The target is the acyl carrier protein of Gammaproteobacteria.

Target sequence: MNDTTIIEQPTIEEIQTETKKLLAKRLSITESEVDLNKTFTGYGLDSIDAITLIGDLEDQYDIELPSTLLWDFNNINEMAEYVANNFKDLTL

Starting nanobody, numbered sequentially along the chain: QVQLQESGGGLVQPGGSLRLSCAASGSIFNALLLGWYRQAPGKQRELVAAIVGEDRTDYADSVKGRFTISRDNAKNTVYLQMNSLKPEDTAVYYCTAIFRDEPDPYWGQGTQVTVSS

This is the structural model for those sequences.
């Protein structure tokens, strides 16, 4: 296990890419099948999967996210913009 | 560690109502998710209703308008009010909860709901 990674503020693009990876893994699809503008509800992601994906993002960036994140934002693009723009306020 | 115990299942005729309860052995106040899932024979377990965070609710399309999830934090209990029941609602209903910094959801043992004429 590597030492704690210190992450500079991620770009919107970096968050989009990481979220695509996590979502593709959850759905057992390829990353290329993930559309950044498709709604989270359109993927059929259930509530447990959504909470788990949020937890994975928190661990990736060492941040605390609202448990409602994937319900508050319609798609990956909107969610990634929020996280990037508010990153300082989300760090512990 | 939290234990979840469901109750209130049973046999009911189509169009009838049931109220399920899920008693938790500890506080549910700060749960990330409190929910009900169900599993019919030969099918995968599926979401029925959830409370996400404090008060956001999420329902399966097949139960919207008929089922209502609620909670009583003082009693550490989650409820599922099921109205206008249909044979397709027949399943074992499981209570679940997720808390911050705990790796897996907690699950109850389930309660059988059977809707049959």
């Amino acid at each position: 296990m590597n030492d704690t990674t210190i992450i500079e503020q991620p770009t919107i693009e970096e968050i989009q890419t990481e979220t695509k990876k996590l979502l593709a893994k959850r759905l057992s699809i390829t990353e290329s099948e993930v559309d950044l503008n498709k709604t989270f509800t359109g993927y059929g992601l259930d509530s447990i999967d959504a909470i788990t994906l949020i937890g994975d993002l928190e661990d990736q960036y060492d941040i605390e996210l609202p448990s409602t994140l994937l319900w508050d934002f319609n798609n990956i693009n909107e969610m990634a913009e929020y996280v990037a723009n508010n990153f300082k306020d989300l760090t512990l | 560690q939290v234990q979840l115990q469901e109750s209130g299942g049973g046999l009911v005729q189509p169009g009838g109502s049931l109220r399920l309860s899920c008693a938790a052995s500890g506080s549910i106040f700060n749960a990330l998710l409190l929910g009900w899932y169900r599993q019919a024979p030969g099918k995968q377990r599926e979401l029925v209703a959830a409370i996400v965070g404090e008060d956001r609710t999420d329902y399966a399309d097949s139960v919207k308008g008929r089922f209502t999830i609620s909670r009583d934090n003082a009693k550490n209990t989650v409820y599922l009010q099921m109205n206008s029941l249909k044979p397709e609602d027949t399943a074992v209903y499981y209570c679940t909860a997720i808390f911050r910094d705990e790796p897996d959801p907690y699950w109850g043992q389930g309660t059988q709901v059977t809707v049959s004429s």

Every structure here is a computer model, and every binding outcome is a prediction drawn from those models, not a measurement.

## Round 1: positions 50 and 56

What happens with lysine in place of Ala50 and asparagine in place of Arg56 in the binder's CDR2? In the starting design, our first reference, Ala50 grazes target Ser47, while Arg56 rests against target Thr68 and Trp71 and forms a salt bridge with Asp72.

Prediction: The variant ranks far worse, with no reliable binding pose. Lysine may crowd a spot sized for alanine, and asparagine lacks arginine's reach.

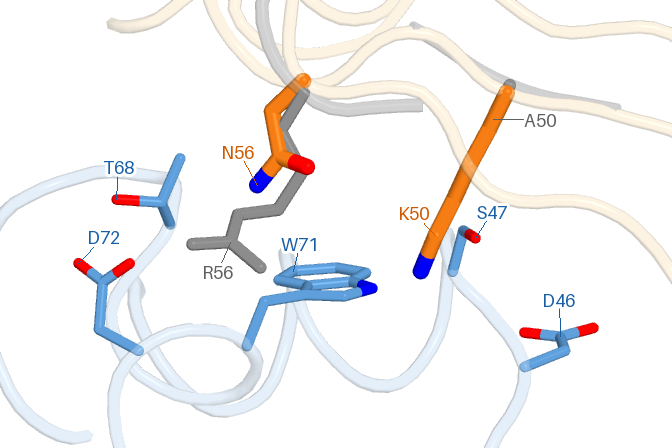
Binder Lys50 and Asn56 overlaid on the reference pose near target Ser47, Trp71 and Asp72, with old side chains gray, new ones orange and target residues blue. The close-ups each come from a single predicted structure, whose polar contacts are dashed; some don't hold up in repeat predictions, and the text doesn't count them.

## Round 2: positions 32, 33 and 105

How does the binder fare with phenylalanine in place of Leu32, glycine in place of Leu33 and histidine in place of Pro105? The CDR1 leucines share target Ile51, with Leu32 also touching Ser67 and Leu33 touching Ser47 and Ile48. Pro105, in CDR3, sits against target Ile48.

Prediction: It is expected to be a weaker binder. Phe32 adds target Ile54, but Gly33 only brushes Ile51 and His105 shifts to Thr52. Thinner cover over the target's isoleucines is a plausible cost.

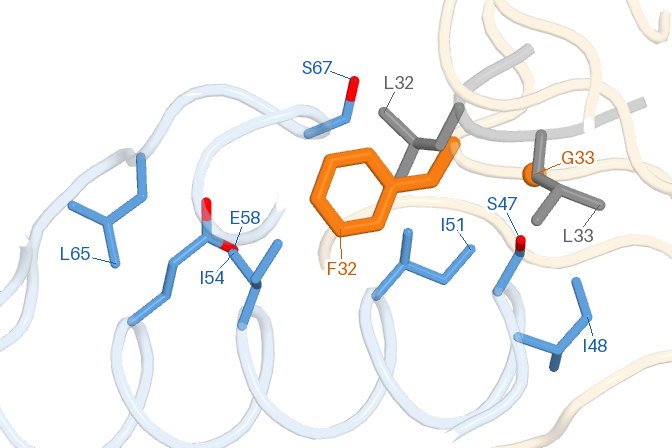
Binder Phe32 and Gly33 with target Ile48, Ile51 and Ile54.

## Round 3: positions 33, 56 and 58

What about threonine in place of Leu33, tryptophan in place of Arg56 and phenylalanine in place of Asp58? Binder Leu33 covers target Ile48 and Ile51, Arg56 pairs with target Asp72, and Asp58 hydrogen-bonds to target Ser47 and Trp71.

Prediction: This ranks far worse, and its placement is uncertain. The new rings may be too bulky beside target Trp71, while threonine offers less nonpolar surface than leucine.

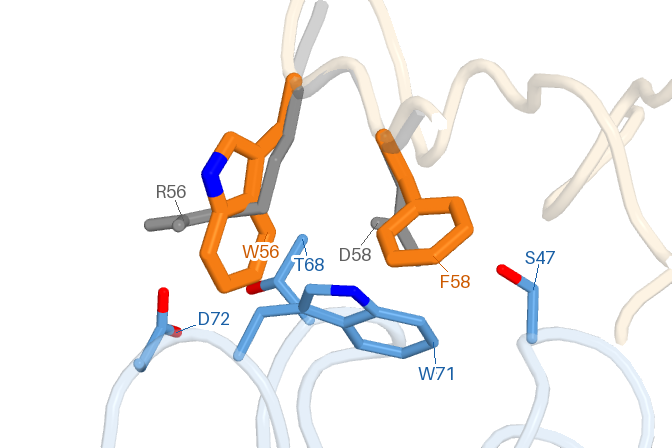
Binder Trp56 and Phe58 overlaid on the reference pose near target Ser47, Trp71 and Asp72.

## Round 4: positions 32, 56 and 100

What follows from methionine in place of Leu32, isoleucine in place of Arg56 and tyrosine in place of Arg100? Binder Leu32 touches target Ile51 and Ser67. Arg56 forms a salt bridge with target Asp72, as CDR3's Arg100 does with Glu58 and Glu64.

Prediction: A much weaker binder is expected, and no dependable pose emerges. Removing so much positive charge probably suits this acidic target poorly.

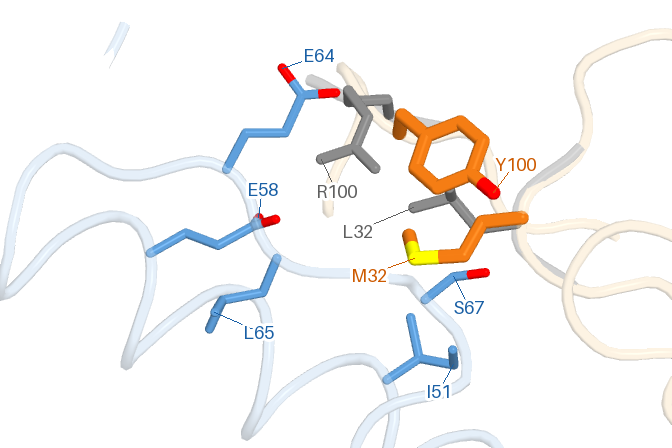
Binder Tyr100 and Met32 overlaid on the reference pose near target Ile51, Glu58 and Glu64.

## Round 5: positions 33, 53 and 56

How do isoleucine in place of Leu33, leucine in place of Gly53 and histidine in place of Arg56 play out? Binder Leu33 contacts target Ser47, Ile48 and Ile51, Gly53 skims target Ser67, and Arg56 lies along target Thr68 and Trp71.

Prediction: The design ranks far worse, without a trustworthy pose. One possibility is that leucine does not fit where glycine had no side chain at all.

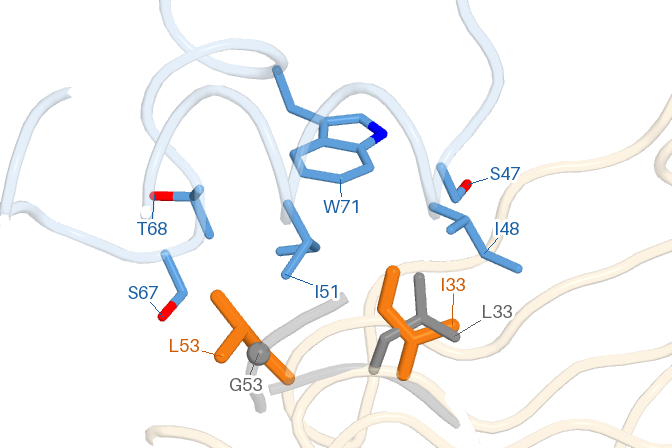
Binder Ile33 and Leu53 with target Ile48, Ile51 and Ser67.

## Round 6: positions 58, 103 and 104

What happens with valine in place of Asp58, arginine in place of Pro103 and glycine in place of Asp104? Binder Asp58 hydrogen-bonds to target Ser47 and Trp71, while the CDR3 pair has no lasting contact.

Prediction: The variant is expected to be a stronger binder, and it becomes the reference. Val58 packs against target Trp71, Arg103 just reaches target Gly55 and Asp59, and Gly104 stays clear. Shedding aspartates and gaining arginine probably complements the target's negative charge, though no single replacement can take the credit.

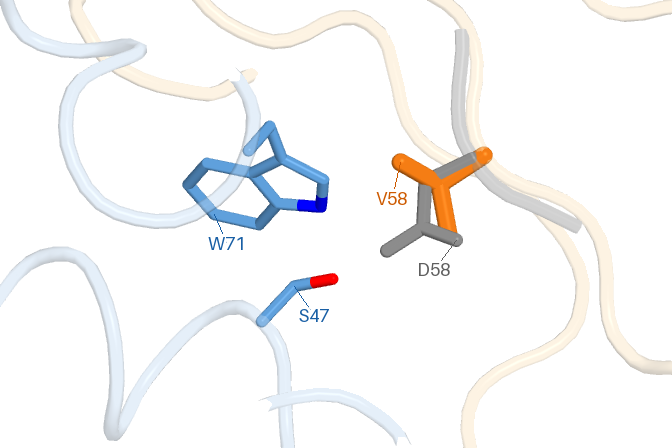
Binder Val58 with target Ser47 and Trp71.

## Round 7: positions 32, 100 and 105

What comes of isoleucine in place of Leu32, leucine in place of Arg100 and leucine in place of Pro105? Binder Leu32 and Pro105 touch target Ile51 and Ile48, respectively. Arg100 pairs with target Glu58, leans on Glu64 and hydrogen-bonds to the Leu65 backbone.

Prediction: It ranks far worse, and the model cannot place it with confidence. Leucine can make none of Arg100's polar bonds, which is a likely contributor.

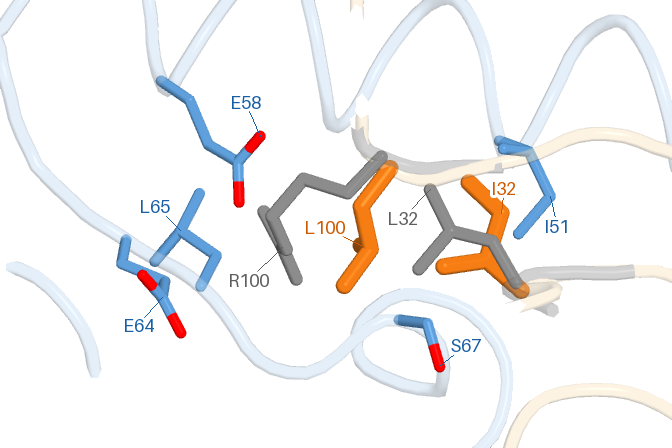
Binder Leu100 and Ile32 overlaid on the reference pose near target Ile51, Glu58 and Glu64.

## Round 8: positions 56 and 98

How does the binder respond to serine in place of Arg56 and leucine in place of Ile98? Arg56 spans target Thr68, Trp71 and Asp72, while Ile98, in CDR3, nestles against target Ile48 and Ile51.

Prediction: Expect a much weaker binder, with no settled pose. Serine is probably too short to cover target Trp71, and leucine's different branching may fit the isoleucines less well.

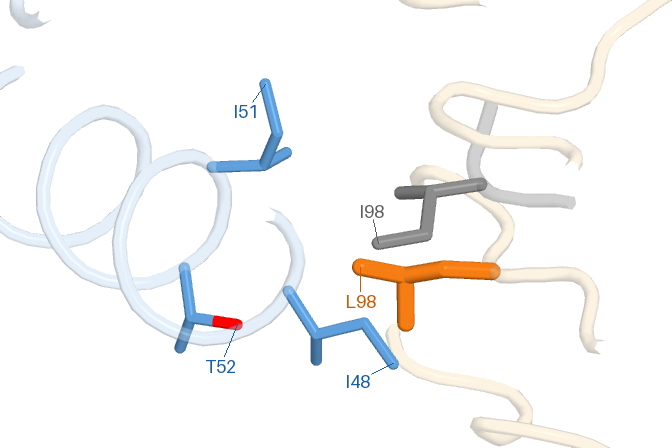
Binder Leu98 with target Ile48, Ile51 and Thr52.

## Round 9: positions 29, 30 and 32

What about serine in place of Phe29, aspartate in place of Asn30 and arginine in place of Leu32? Of these CDR1 residues, only Leu32 steadily touches the target, at Ile51 and Ser67.

Prediction: This ranks better and is carried forward as the reference. Arg32 keeps leucine's packing, adds a salt bridge to target Glu58, and hydrogen-bonds to Ser67 and the Leu65 backbone. With Ser29 and Asp30 still out of contact, arginine's nonpolar stem and charged tip are the likeliest explanation, although it is not tested alone.

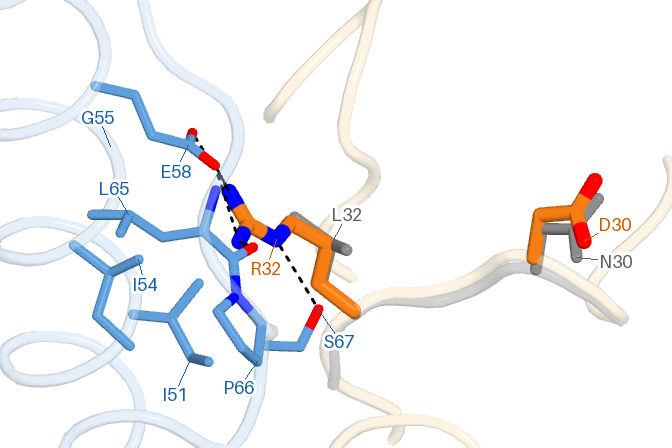
Binder Arg32 and Asp30 with target Ile51, Glu58, Leu65 and Ser67.

## Round 10: positions 32, 56 and 103

What follows from lysine in place of Arg32, glutamate in place of Arg56 and isoleucine in place of Arg103? These binder arginines pair with target Glu58, Asp72 and Asp59, respectively.

Prediction: The variant ranks far worse and lacks a credible pose. Glu56 may be repelled by target Asp72, and isoleucine cannot form a salt bridge.

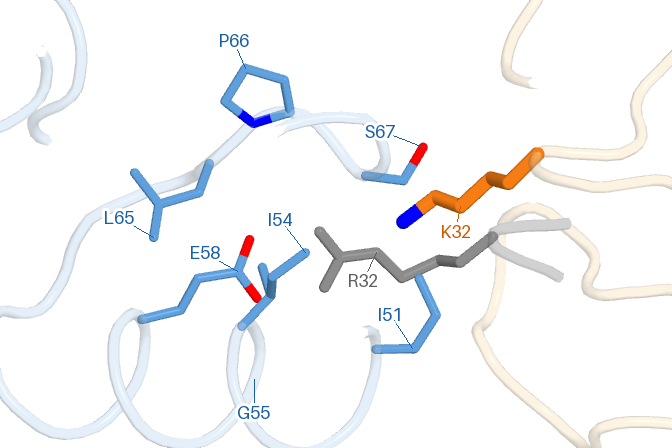
Binder Lys32 with target Glu58, Leu65 and Ser67.

## Round 11: positions 33, 52 and 98

How do glycine in place of Leu33, leucine in place of Val52 and phenylalanine in place of Ile98 fare? Binder Leu33 touches target Ser47 and Ile51, Val52 (CDR2) meets target Thr68 and Trp71, and Ile98 meets target Ile48 and Ile51.

Prediction: A far weaker binder is expected. Leu52 gains target Ile51, but Gly33 hardly reaches it and Phe98 loses Ile48. The nonpolar center probably fits less snugly.

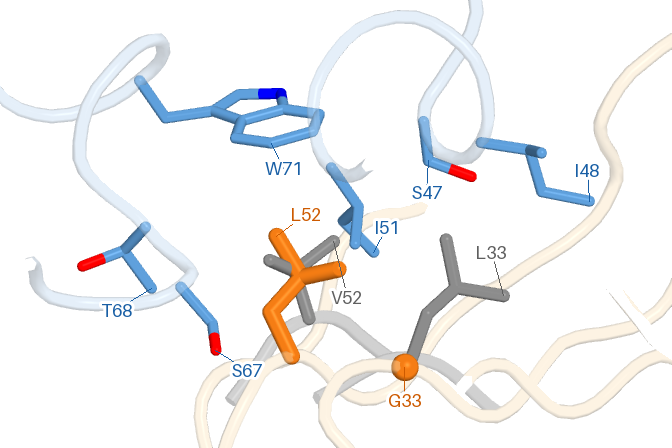
Binder Leu52 and Gly33 with target Ile51, Thr68 and Trp71.

## Round 12: positions 53 and 100

What happens with alanine in place of Gly53 and asparagine in place of Arg100? Binder Gly53 brushes target Ser67, and Arg100 engages target Glu58, Glu64 and Leu65.

Prediction: It ranks worse. Ala53 lightly touches target Ser67 and Thr68, Asn100 merely grazes Ser67, and binder Leu33 loses target Ile51. Asparagine appears to lack the length and charge to hold the glutamates.

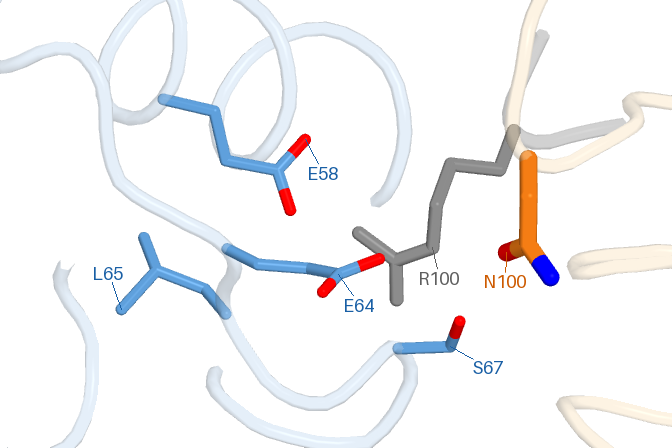
Binder Asn100 with target Glu58, Glu64 and Ser67.

## Round 13: positions 32 and 33

What comes of tyrosine in place of Arg32 and threonine in place of Leu33? Both original binder residues lie against target Ile51, and Arg32 also bonds to target Glu58, Leu65 and Ser67.

Prediction: The design is expected to be a much weaker binder, and its pose is unresolved. CDR1 gives up both positive charge and nonpolar surface, and either could matter.

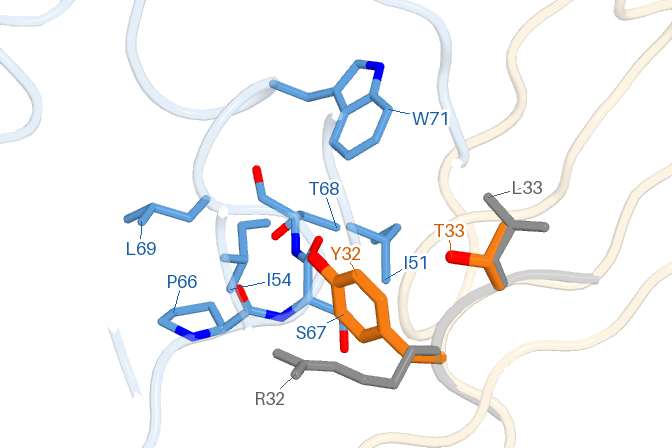
Binder Tyr32 and Thr33 overlaid on the reference pose near target Ile51, Ile54 and Ser67.

## Round 14: positions 53 and 100

How about glutamate in place of Gly53 and valine in place of Arg100? Binder Gly53 sits lightly by target Ser67, while Arg100 has its salt bridge to target Glu58.

Prediction: This ranks far worse. Glu53 packs against target Ser67 and hydrogen-bonds to its backbone, but Val100 makes no lasting contact. The lost bridge and added negative charge probably outweigh the gain.

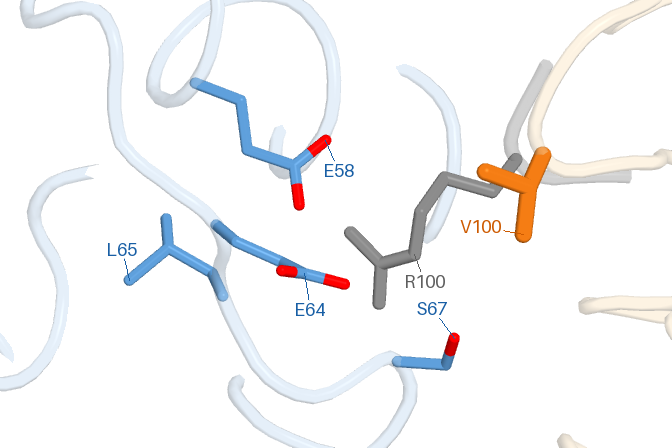
Binder Val100 with target Glu58, Glu64 and Leu65.

## Round 15: positions 56, 103 and 105

What follows from aspartate in place of Arg56, tyrosine in place of Arg103 and serine in place of Pro105? Binder Arg56 contacts target Thr68, Trp71 and Asp72, Arg103 holds target Gly55 and Asp59, and Pro105 touches target Ile48.

Prediction: Expect a far weaker binder. Asp56 retains only target Thr68, while Tyr103 and Ser105 fall out of steady contact. Packing and charge complementarity both seem to suffer.

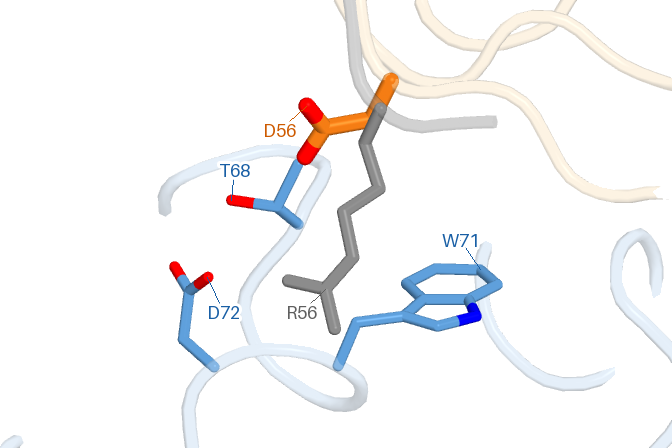
Binder Asp56 with target Thr68, Trp71 and Asp72.

## Round 16: positions 52 and 56

How does the binder fare with isoleucine in place of Val52 and methionine in place of Arg56? Both original residues rest on target Thr68 and Trp71, and Arg56 also pairs with target Asp72.

Prediction: The variant ranks better and becomes the reference. Both newcomers keep that packing, and Ile52 adds target Ser67. Binder Val58 loses target Trp71, while Arg103 gains bonds to target Asp56 and the Thr52 backbone. The Asp72 salt bridge proves dispensable here, suggesting that a long, flexible chain is what suits binder position 56.

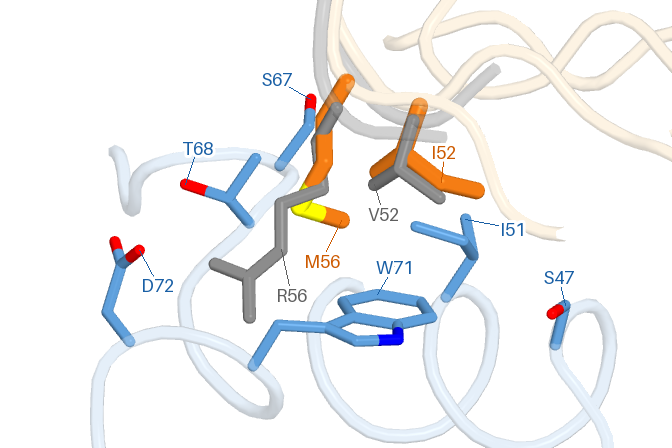
Binder Ile52 and Met56 with target Ser67, Thr68 and Trp71.

## Round 17: positions 32, 33 and 103

What about lysine in place of Arg32, tyrosine in place of Leu33 and aspartate in place of Arg103? Binder Arg32 contacts target Ile51, Glu58, Leu65 and Ser67, Leu33 covers target Ser47, Ile48 and Ile51, and Arg103 pairs with target Asp56 and Asp59.

Prediction: A weaker binder is expected. Tyr33 keeps the packing and hydrogen-bonds to target Ser47, but Lys32 retains only its salt bridge and Asp103 disengages. Binder Arg100 loses target Glu58, and binder Glu102 approaches the like-charged target Asp56. Poorer charge matching is a likely cause.

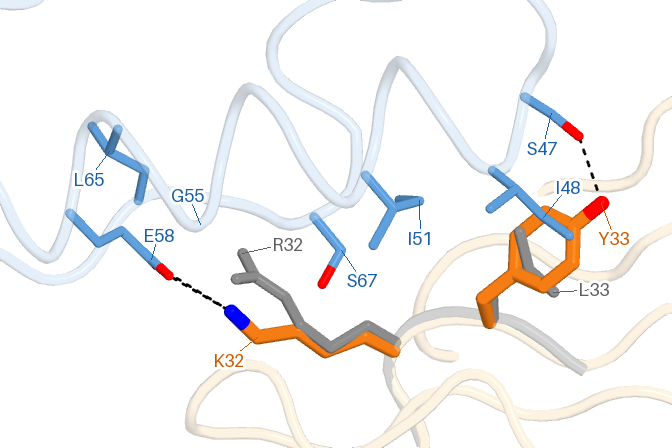
Binder Lys32 and Tyr33 with target Ser47, Ile51 and Glu58.

## Round 18: positions 33, 53 and 105

What happens with isoleucine in place of Leu33, isoleucine in place of Gly53 and serine in place of Pro105? Binder Leu33 and Pro105 both touch target Ile48, and Gly53 skims target Ser67.

Prediction: It ranks far worse, with no convincing pose. Ile53 may crowd the target's loop, and serine offers little to a nonpolar partner.

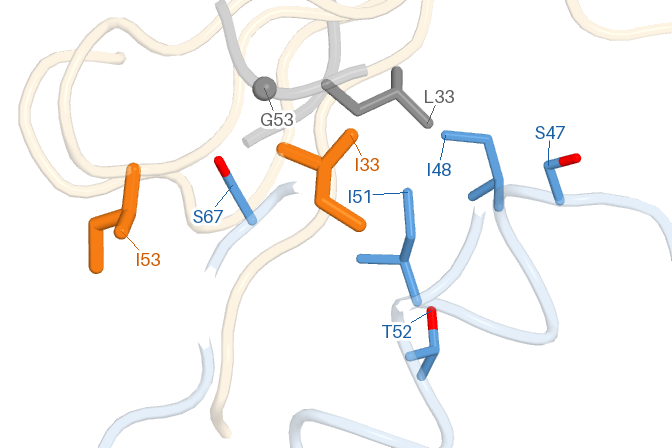
Binder Ile33 and Ile53 with target Ile48, Ile51 and Ser67.

## Round 19: positions 32, 33 and 100

What comes of serine in place of Arg32, histidine in place of Leu33 and phenylalanine in place of Arg100? Both binder arginines bond to target Glu58 and the Leu65 backbone, Arg100 also pairs with Glu64, and Leu33 covers target Ser47, Ile48 and Ile51.

Prediction: The result is expected to be a much weaker binder. Ser32 keeps only a hydrogen bond to target Ser67, while His33 preserves the packing and bonds to target Ser47. Phe100 lies against the glutamates without offsetting their charge, so the missing salt bridges probably dominate.

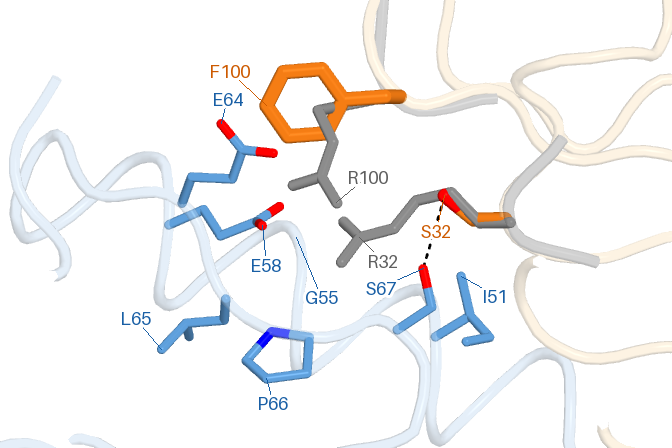
Binder Ser32 and Phe100 with target Glu58, Glu64 and Ser67.

## What the predictions favor

The best design comes from round 16, carrying the replacements of rounds 6, 9 and 16. It ranks far better than the start, and its interface is modeled with confidence.

Final sequence: QVQLQESGGGLVQPGGSLRLSCAASGSISDARLLGWYRQAPGKQRELVAAIIGEDMTVYADSVKGRFTISRDNAKNTVYLQMNSLKPEDTAVYYCTAIFRDERGPYWGQGTQVTVSS

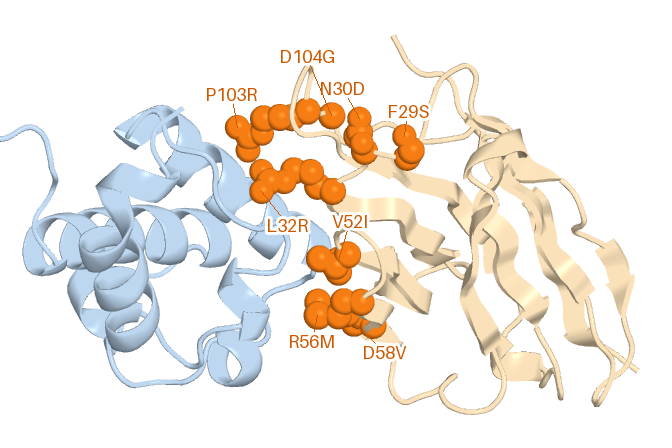
The final complex, with the target pale blue, the binder pale orange and side chains that differ from the start as orange spheres.

Because replacements always come in groups, each position's preference is an inference. The predictions favor a nonpolar center, with binder Leu33, Ile98, Pro105 and Trp107 gathered around target Ile48 and the neighboring Ile51. Framework Tyr37 joins them and hydrogen-bonds to target Asp46. Beside this center, binder Ile52 and the flexible Met56 cover target Thr68 and Trp71.

The acidic rim favors arginines: binder Arg32 for target Glu58, Arg100 for Glu58 and Glu64, and Arg103 for Asp56 and Asp59. Their long stems pack against the surface while their tips also bond to the target's backbone.

The predictions argue against replacing those arginines, even with lysine at binder position 32, and against shrinking Leu33, enlarging Gly53, or putting short, acidic or aromatic side chains at binder position 56.